The target was the PNT domain of human GA-binding protein alpha chain.

Target sequence: AALEGYRKEQERLGIPYDPIQWSTDQVLHWVVWVMKEFSMTDIDLTTLNISGRELCSLNQEDFFQRVPRGEILWSHLELLRKYV

Starting antibody Fv, numbered sequentially along each chain: VH: EVQLLESGGGLVQPGGSLRLSCAASGFTFSSSDMSWVRQAPGKGLEWVSSIDSSGGSTYYADSVKGRFTISRDNSKNTLYLQMNSLRAEDTAVYYCARLDDGGTTDPKYFGVWGQGTTVTVSS VL: QAVLTQPASLSASPGASASLTCTLRSGIHVEPYSIYWYQQKPGSPPQYLLRYFADSFKQQGSGVPSRFSGSKDASANAGILLISGLQSEDEADYYCMIYHDDAYVFGGGTKLTVL

A model of the two together, with the target as the first chain:
Amino acid sequence: AALEGYRKEQERLGIPYDPIQWSTDQVLHWVVWVMKEFSMTDIDLTTLNISGRELCSLNQEDFFQRVPRGEILWSHLELLRKYV
Amino acid sequence: EVQLLESGGGLVQPGGSLRLSCAASGFTFSSSDMSWVRQAPGKGLEWVSSIDSSGGSTYYADSVKGRFTISRDNSKNTLYLQMNSLRAEDTAVYYCARLDDGGTTDPKYFGVWGQGTTVTVSS
Amino acid sequence: QAVLTQPASLSASPGASASLTCTLRSGIHVEPYSIYWYQQKPGSPPQYLLRYFADSFKQQGSGVPSRFSGSKDASANAGILLISGLQSEDEADYYCMIYHDDAYVFGGGTKLTVL
Repeated sequence: AALEGYRKEQERLGIPYDPIQWSTDQVLHWVVWVMKEFSMTDIDLTTLNISGRELCSLNQEDFFQRVPRGEILWSHLELLRKYV
Repeated sequence: EVQLLESGGGLVQPGGSLRLSCAASGFTFSSSDMSWVRQAPGKGLEWVSSIDSSGGSTYYADSVKGRFTISRDNSKNTLYLQMNSLRAEDTAVYYCARLDDGGTTDPKYFGVWGQGTTVTVSS
Repeated sequence: QAVLTQPASLSASPGASASLTCTLRSGIHVEPYSIYWYQQKPGSPPQYLLRYFADSFKQQGSGVPSRFSGSKDASANAGILLISGLQSEDEADYYCMIYHDDAYVFGGGTKLTVL
């Protein structure tokens, strides 16, 4: 369900399925989409103004240091990466 | 005060070569990514080339790939553009620009510009 | 077809607002792009104005007055630069830019005349 919602946006907007290929703007689009979809309000977007390559290089520990309230983002990213 | 000062422009025949320089001051040059952006007479802006702060990665517009080489000397706070096999369509003002990122990584924007140096390619 | 299209010219009166559009080519959607704006006055190099990605993620250039603002119109597939309270000094060429396919891509520019 959560996977299919963003896949539809990716197909409409031409955003690669594999997050490692994302530009910084595509990472930002994904973050904003997740925040809207799950009614999140406490994410500092400047912490995620990074490329898909950089995003995908983070392990879980590093990700949560960067994004303390990022549990939904991390889970969604893992889902996207699992079903590339 | 942050300054970028280009030099090395001039008149050259098609097929010729020129080397542009950009002297930087007022900031830590070795920590900044740099670019060349050009503007043909009466026309808009066109990105030419970028180089990362260490000089390890270089990037080129398709229109100049294989003919132009960007480089830097961090000990002299100087950016370079070697232009070979020049064509009439390379005629432009060439701006040196510092890539700024607002505290993050790519993509960046051209936050500081020099005054430009003029290259005219004509027979 | 150009990646970014801007109207060649636009005129507006002092004190009014000007809305400058930057339309992306068919097949490229504006939503996942930051739109960067630059101002260039005659005889001078360009100057960075602002970046707009979303209301939640935007950046004003250093020293750029708040009367300059960015937005997007997804239905028109465009980024927009709004200049309110127009002053004679706002007469200039305005360029939009995106980062697309590993390149910085500029629009053709709009000449704004303040009459």

All structures were modeled, and the effects on binding estimated from them have not been tested by experiment.

## Mutant 1: VL His29

The first mutant carried glutamine in place of VL His29, a CDR-L1 residue that hydrogen-bonded to the backbone of target Arg12 and lay against target Leu13. It was predicted to bind worse than the starting design. Glutamine kept the leucine contact but lost the hydrogen bond, suggesting that the histidine ring was better placed to reach the backbone.

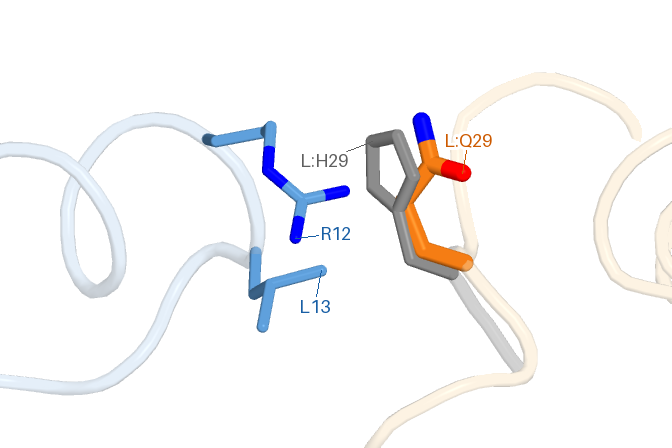
Glutamine in place of VL His29 near target Arg12 and Leu13, with the old side chain gray, the new one orange and target residues blue. In every panel, a dashed line is a polar contact in that particular model; the description keeps to bonds found in a majority of the models.

## Mutant 2: VL Ser34

Histidine was tried in place of VL Ser34, which hydrogen-bonded to target Asp25 through both backbone and side chain. Predicted affinity fell sharply. No reliable binding pose emerged, perhaps because the ring could not fit where the small hydroxyl had met the carboxylate.

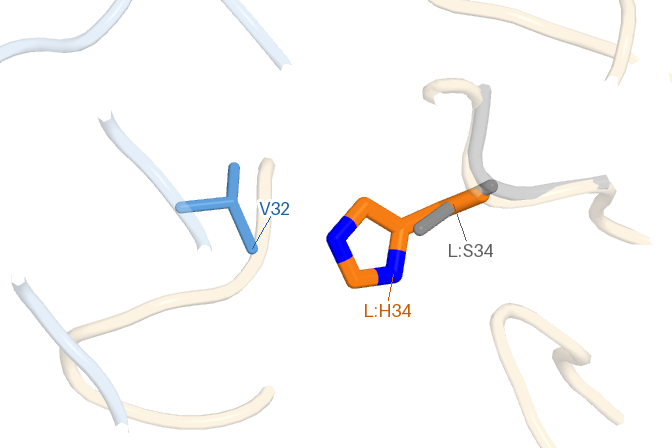
Histidine in place of VL Ser34 near target Val32, with the old binder overlaid on the new pose.

## Mutant 3: VH Thr104

In CDR-H3, valine went in place of VH Thr104, a hydrogen-bond partner of target Asn49. The substitution was predicted to be neutral and was not kept. Valine, similar in shape but nonpolar, rested against Asn49, and new packing may have offset the lost bond.

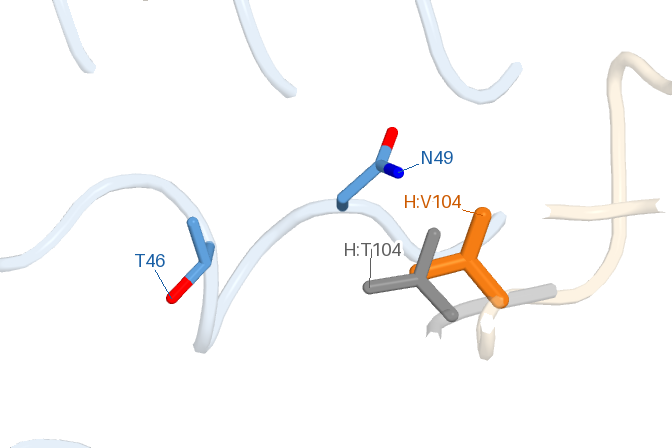
Valine in place of VH Thr104, with target Thr46 and Asn49.

## Mutant 4: VH Thr104 and Pro107

Valine in place of VH Thr104, the partner of target Asn49, was next paired with asparagine in place of VH Pro107, which touched target Thr24. Predicted affinity hardly moved, and the starting design stayed. Valine met target Thr24 and Ile50, while asparagine touched Thr24 and bonded to Asn49, possibly standing in for the missing hydroxyl.

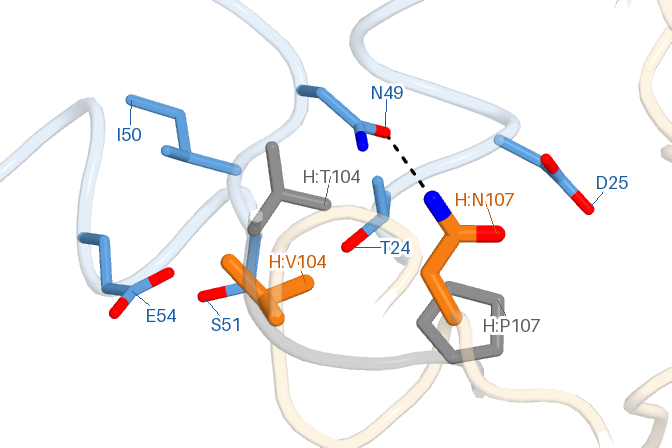
Valine and asparagine in place of VH Thr104 and Pro107 near target Thr24, Asn49 and Ile50, with the old binder overlaid on the new pose.

## Mutant 5: VH Thr104 and Asp106, VL Ser56

This mutant had serine in place of VH Thr104 and threonine in place of VH Asp106, residues bonded to target Asn49 and Thr24, respectively. It also had methionine in place of VL Ser56, which grazed target Val32 and Leu45 from CDR-L2. The set was predicted to be neutral and was dropped. Serine bonded to Asn49, threonine touched Thr24 and Asn49, and methionine reached target Met35 and Leu45. However, VL Phe57 lost touch with target Thr46 and Asn49, so gains and losses may have canceled.

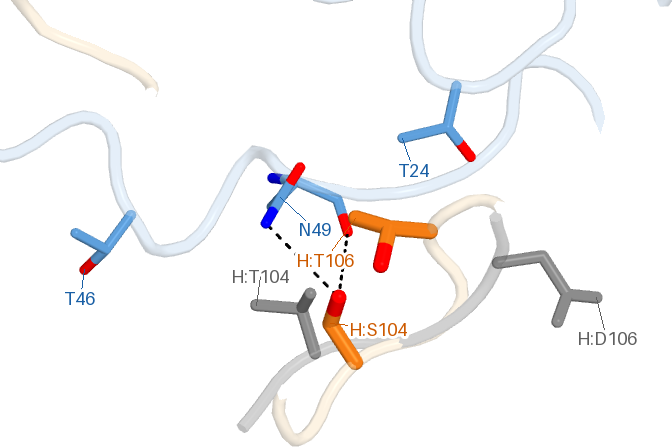
Serine and threonine in place of VH Thr104 and Asp106, with target Thr24, Thr46 and Asn49.

## Mutant 6: VL Pro32

Tryptophan was put in place of VL Pro32, which nestled against target Leu13, Ile15 and His29. The calculation strongly disfavored this mutant. Its pose was uncertain, but a surface suited to a compact proline probably lacked room for an indole.

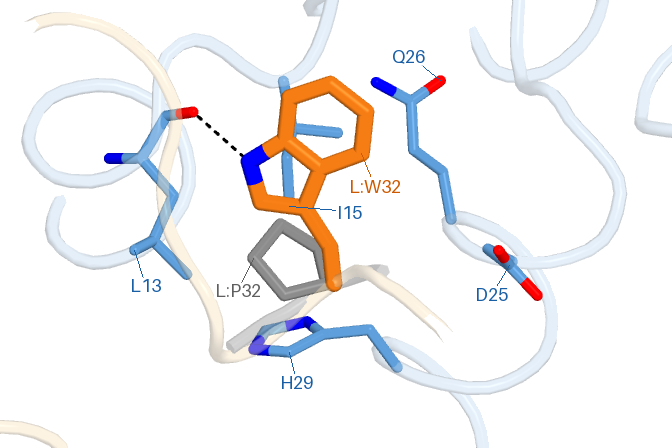
Tryptophan in place of VL Pro32, with target Leu13, Ile15 and His29.

## Mutant 7: VH Thr105, VL Phe57

Tyrosine stood in place of both VH Thr105, which brushed target Asn49 and Ile50, and VL Phe57, which covered target Leu28, Leu45, Thr46 and Asn49 from CDR-L2. The pair was predicted to weaken binding. VH Tyr105 reached target Arg53 and Glu54, and VL Tyr57 bonded to Asn49, but the salt bridge from VL framework residue Arg51 to target Asp25 disappeared. That loss may have outweighed the gains, although this mutant could not separate the two substitutions.

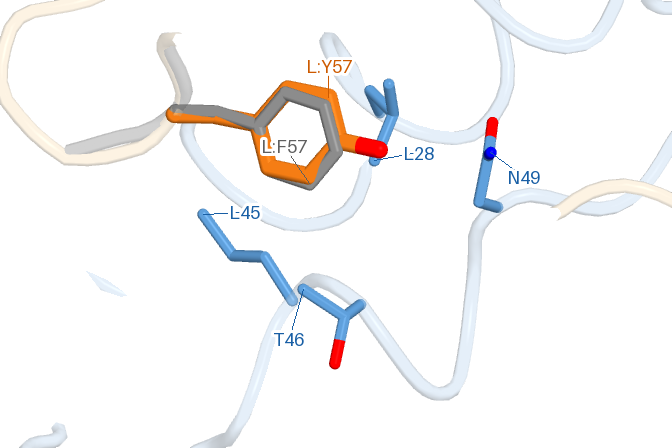
Tyrosine in place of VL Phe57, with target Leu28, Leu45, Thr46 and Asn49.

## Mutant 8: VL Phe57

Asparagine was tried in place of VL Phe57, whose ring lay on target Leu28, Leu45, Thr46 and Asn49. The mutant was predicted to bind far worse. The antibody could not be placed with confidence; a small polar amide was presumably a poor cover for two leucines.

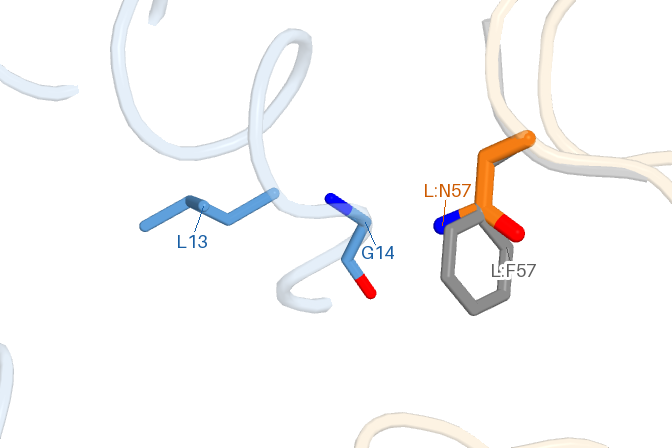
Asparagine in place of VL Phe57 near target Leu13 and Gly14, with the old binder overlaid on the new pose.

## Mutant 9: VL Phe57

Tyrosine in place of VL Phe57 was then examined alone, over the same target patch. It was predicted to be deleterious. Tyrosine kept most of the packing and bonded to target Asn49, yet VL Arg51 again lost its salt bridge to target Asp25. The added hydroxyl apparently sufficed to disturb this neighboring polar network.

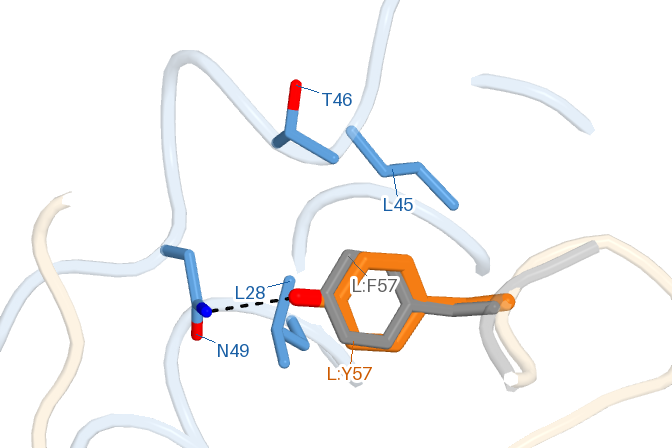
Tyrosine in place of VL Phe57, beside target Leu28, Leu45, Thr46 and Asn49.

## Mutant 10: VH Thr105 and Pro107

Lysine went in place of VH Thr105, which skimmed target Asn49 and Ile50, and threonine in place of VH Pro107, which leaned on target Thr24. Predicted affinity rose, making this the best design so far. Lysine found no lasting contact and threonine still touched Thr24, but VH Thr104 and Asp106 formed new hydrogen bonds to that target residue. The benefit may have come from a resettled loop, with neither substitution isolated as the cause.

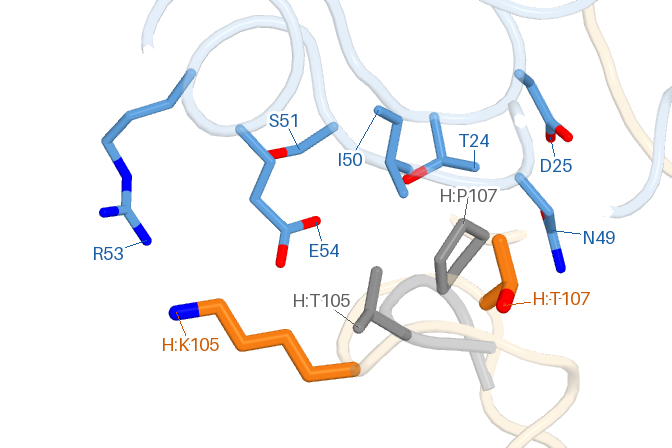
Lysine and threonine in place of VH Thr105 and Pro107, with target Thr24, Asn49 and Ile50.

## Mutant 11: VH Thr107

On this background, serine was put in place of VH Thr107, which contacted target Thr24. The calculation favored the mutant, and it became the best design so far. Serine preserved the contact, while VH Thr104 gained one with target Ser51. The smaller side chain may have let the loop fit more closely.

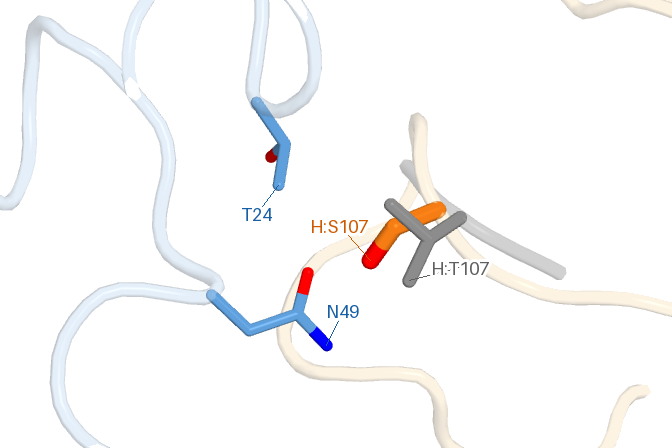
Serine in place of VH Thr107, with target Thr24 and Asn49.

## Mutant 12: VH Thr104

Valine was again tried in place of VH Thr104, which now bonded to target Thr24 and touched target Ile50 and Ser51. Predicted affinity fell steeply. Valine contacted target Ile50, Ser51 and Glu54 but lost the bond, a difference that did not clearly explain so large a fall. The effect of this once neutral substitution seemed to depend on the surrounding loop.

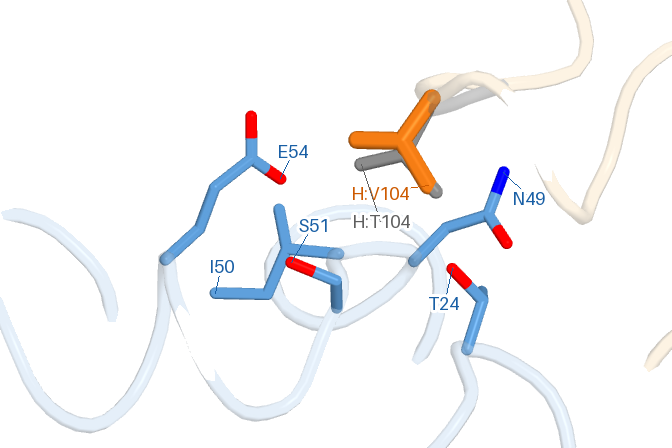
Valine in place of VH Thr104, with target Thr24, Ile50, Ser51 and Glu54.

## Mutant 13: VL Glu31, Tyr33 and Phe53

VL received asparagine in place of Glu31, leucine in place of Tyr33 and serine in place of Phe53. The glutamate had formed a salt bridge with target Arg12 and touched target Leu13, the tyrosine had grazed target Asp25, and the phenylalanine had rested on target Asp25, Leu28 and His29. The combination was predicted to weaken binding greatly. No dependable pose was found. Losing a charge pair and an aromatic surface together was a plausible cause, though each substitution's share was unknown.

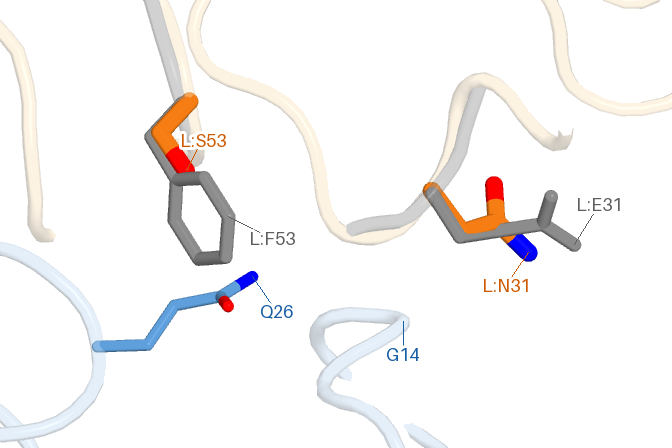
Asparagine and serine in place of VL Glu31 and Phe53 near target Gly14 and Gln26, with the old binder overlaid on the new pose.

## Mutant 14: VH Ser54 and Thr104, VL Tyr99

This mutant had aspartate in place of VH Ser54 (CDR-H2), proline in place of VH Thr104 and histidine in place of VL Tyr99 (CDR-L3). Only the threonine had made steady contacts, with target Thr24, Ile50 and Ser51. The mutant was predicted to bind slightly better than the best design so far, and all three substitutions were kept. Proline lay against the same three residues without a hydrogen bond, the other two new residues made no steady contact, and VH Ser107 left Thr24. Proline may have stiffened the loop, but the contacts did not establish the source of the gain.

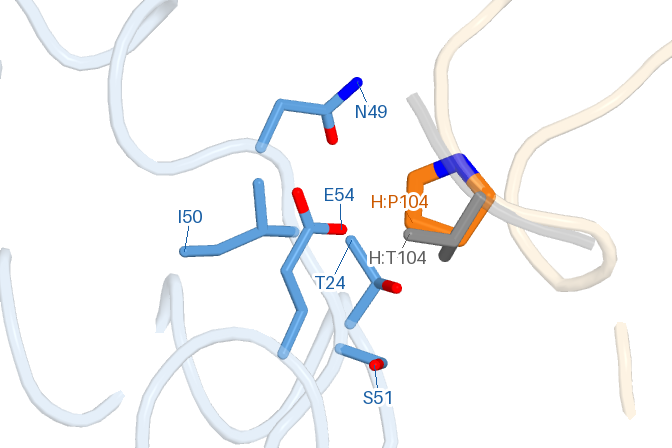
Proline in place of VH Thr104, with target Thr24, Ile50 and Ser51.

## The final design

Mutant 14 was the best overall and was predicted to bind far better than the starting design. It carried VH Asp54, Pro104, Lys105 and Ser107, together with VL His99.

Final sequence: VH: EVQLLESGGGLVQPGGSLRLSCAASGFTFSSSDMSWVRQAPGKGLEWVSSIDSDGGSTYYADSVKGRFTISRDNSKNTLYLQMNSLRAEDTAVYYCARLDDGGPKDSKYFGVWGQGTTVTVSS VL: QAVLTQPASLSASPGASASLTCTLRSGIHVEPYSIYWYQQKPGSPPQYLLRYFADSFKQQGSGVPSRFSGSKDASANAGILLISGLQSEDEADYYCMIHHDDAYVFGGGTKLTVL

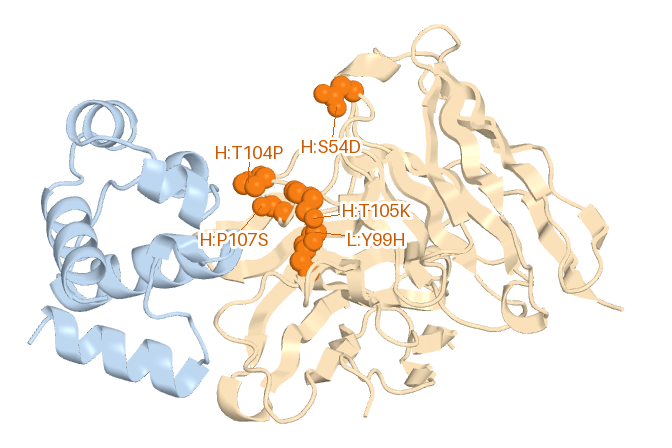
The final complex, with the target pale blue, the binder pale orange and side chains that differ from the start as orange spheres.

The predictions favored preserving the VL contacts with the target's helices. VL His29 and Glu31 supplied a hydrogen bond and a negative charge for target Arg12, and compact VL Pro32 fitted against target Leu13 and Ile15. Small, polar VL Ser34 and positive VL Arg51 held target Asp25, while the nonpolar rings of VL Phe53 and Phe57 covered the patch around target Leu28. Bulky rings at VL 32 or 34, glutamine at VL 29 and polar groups at VL 57 were disfavored.

CDR-H3 had more room for change. There the predictions favored VH Asp106 bonded to target Thr24 and a small serine at VH 107, alongside VH Lys105. In that loop, threonine or proline at VH 104 suited target Thr24, Ile50 and Ser51, whereas valine was strongly disfavored.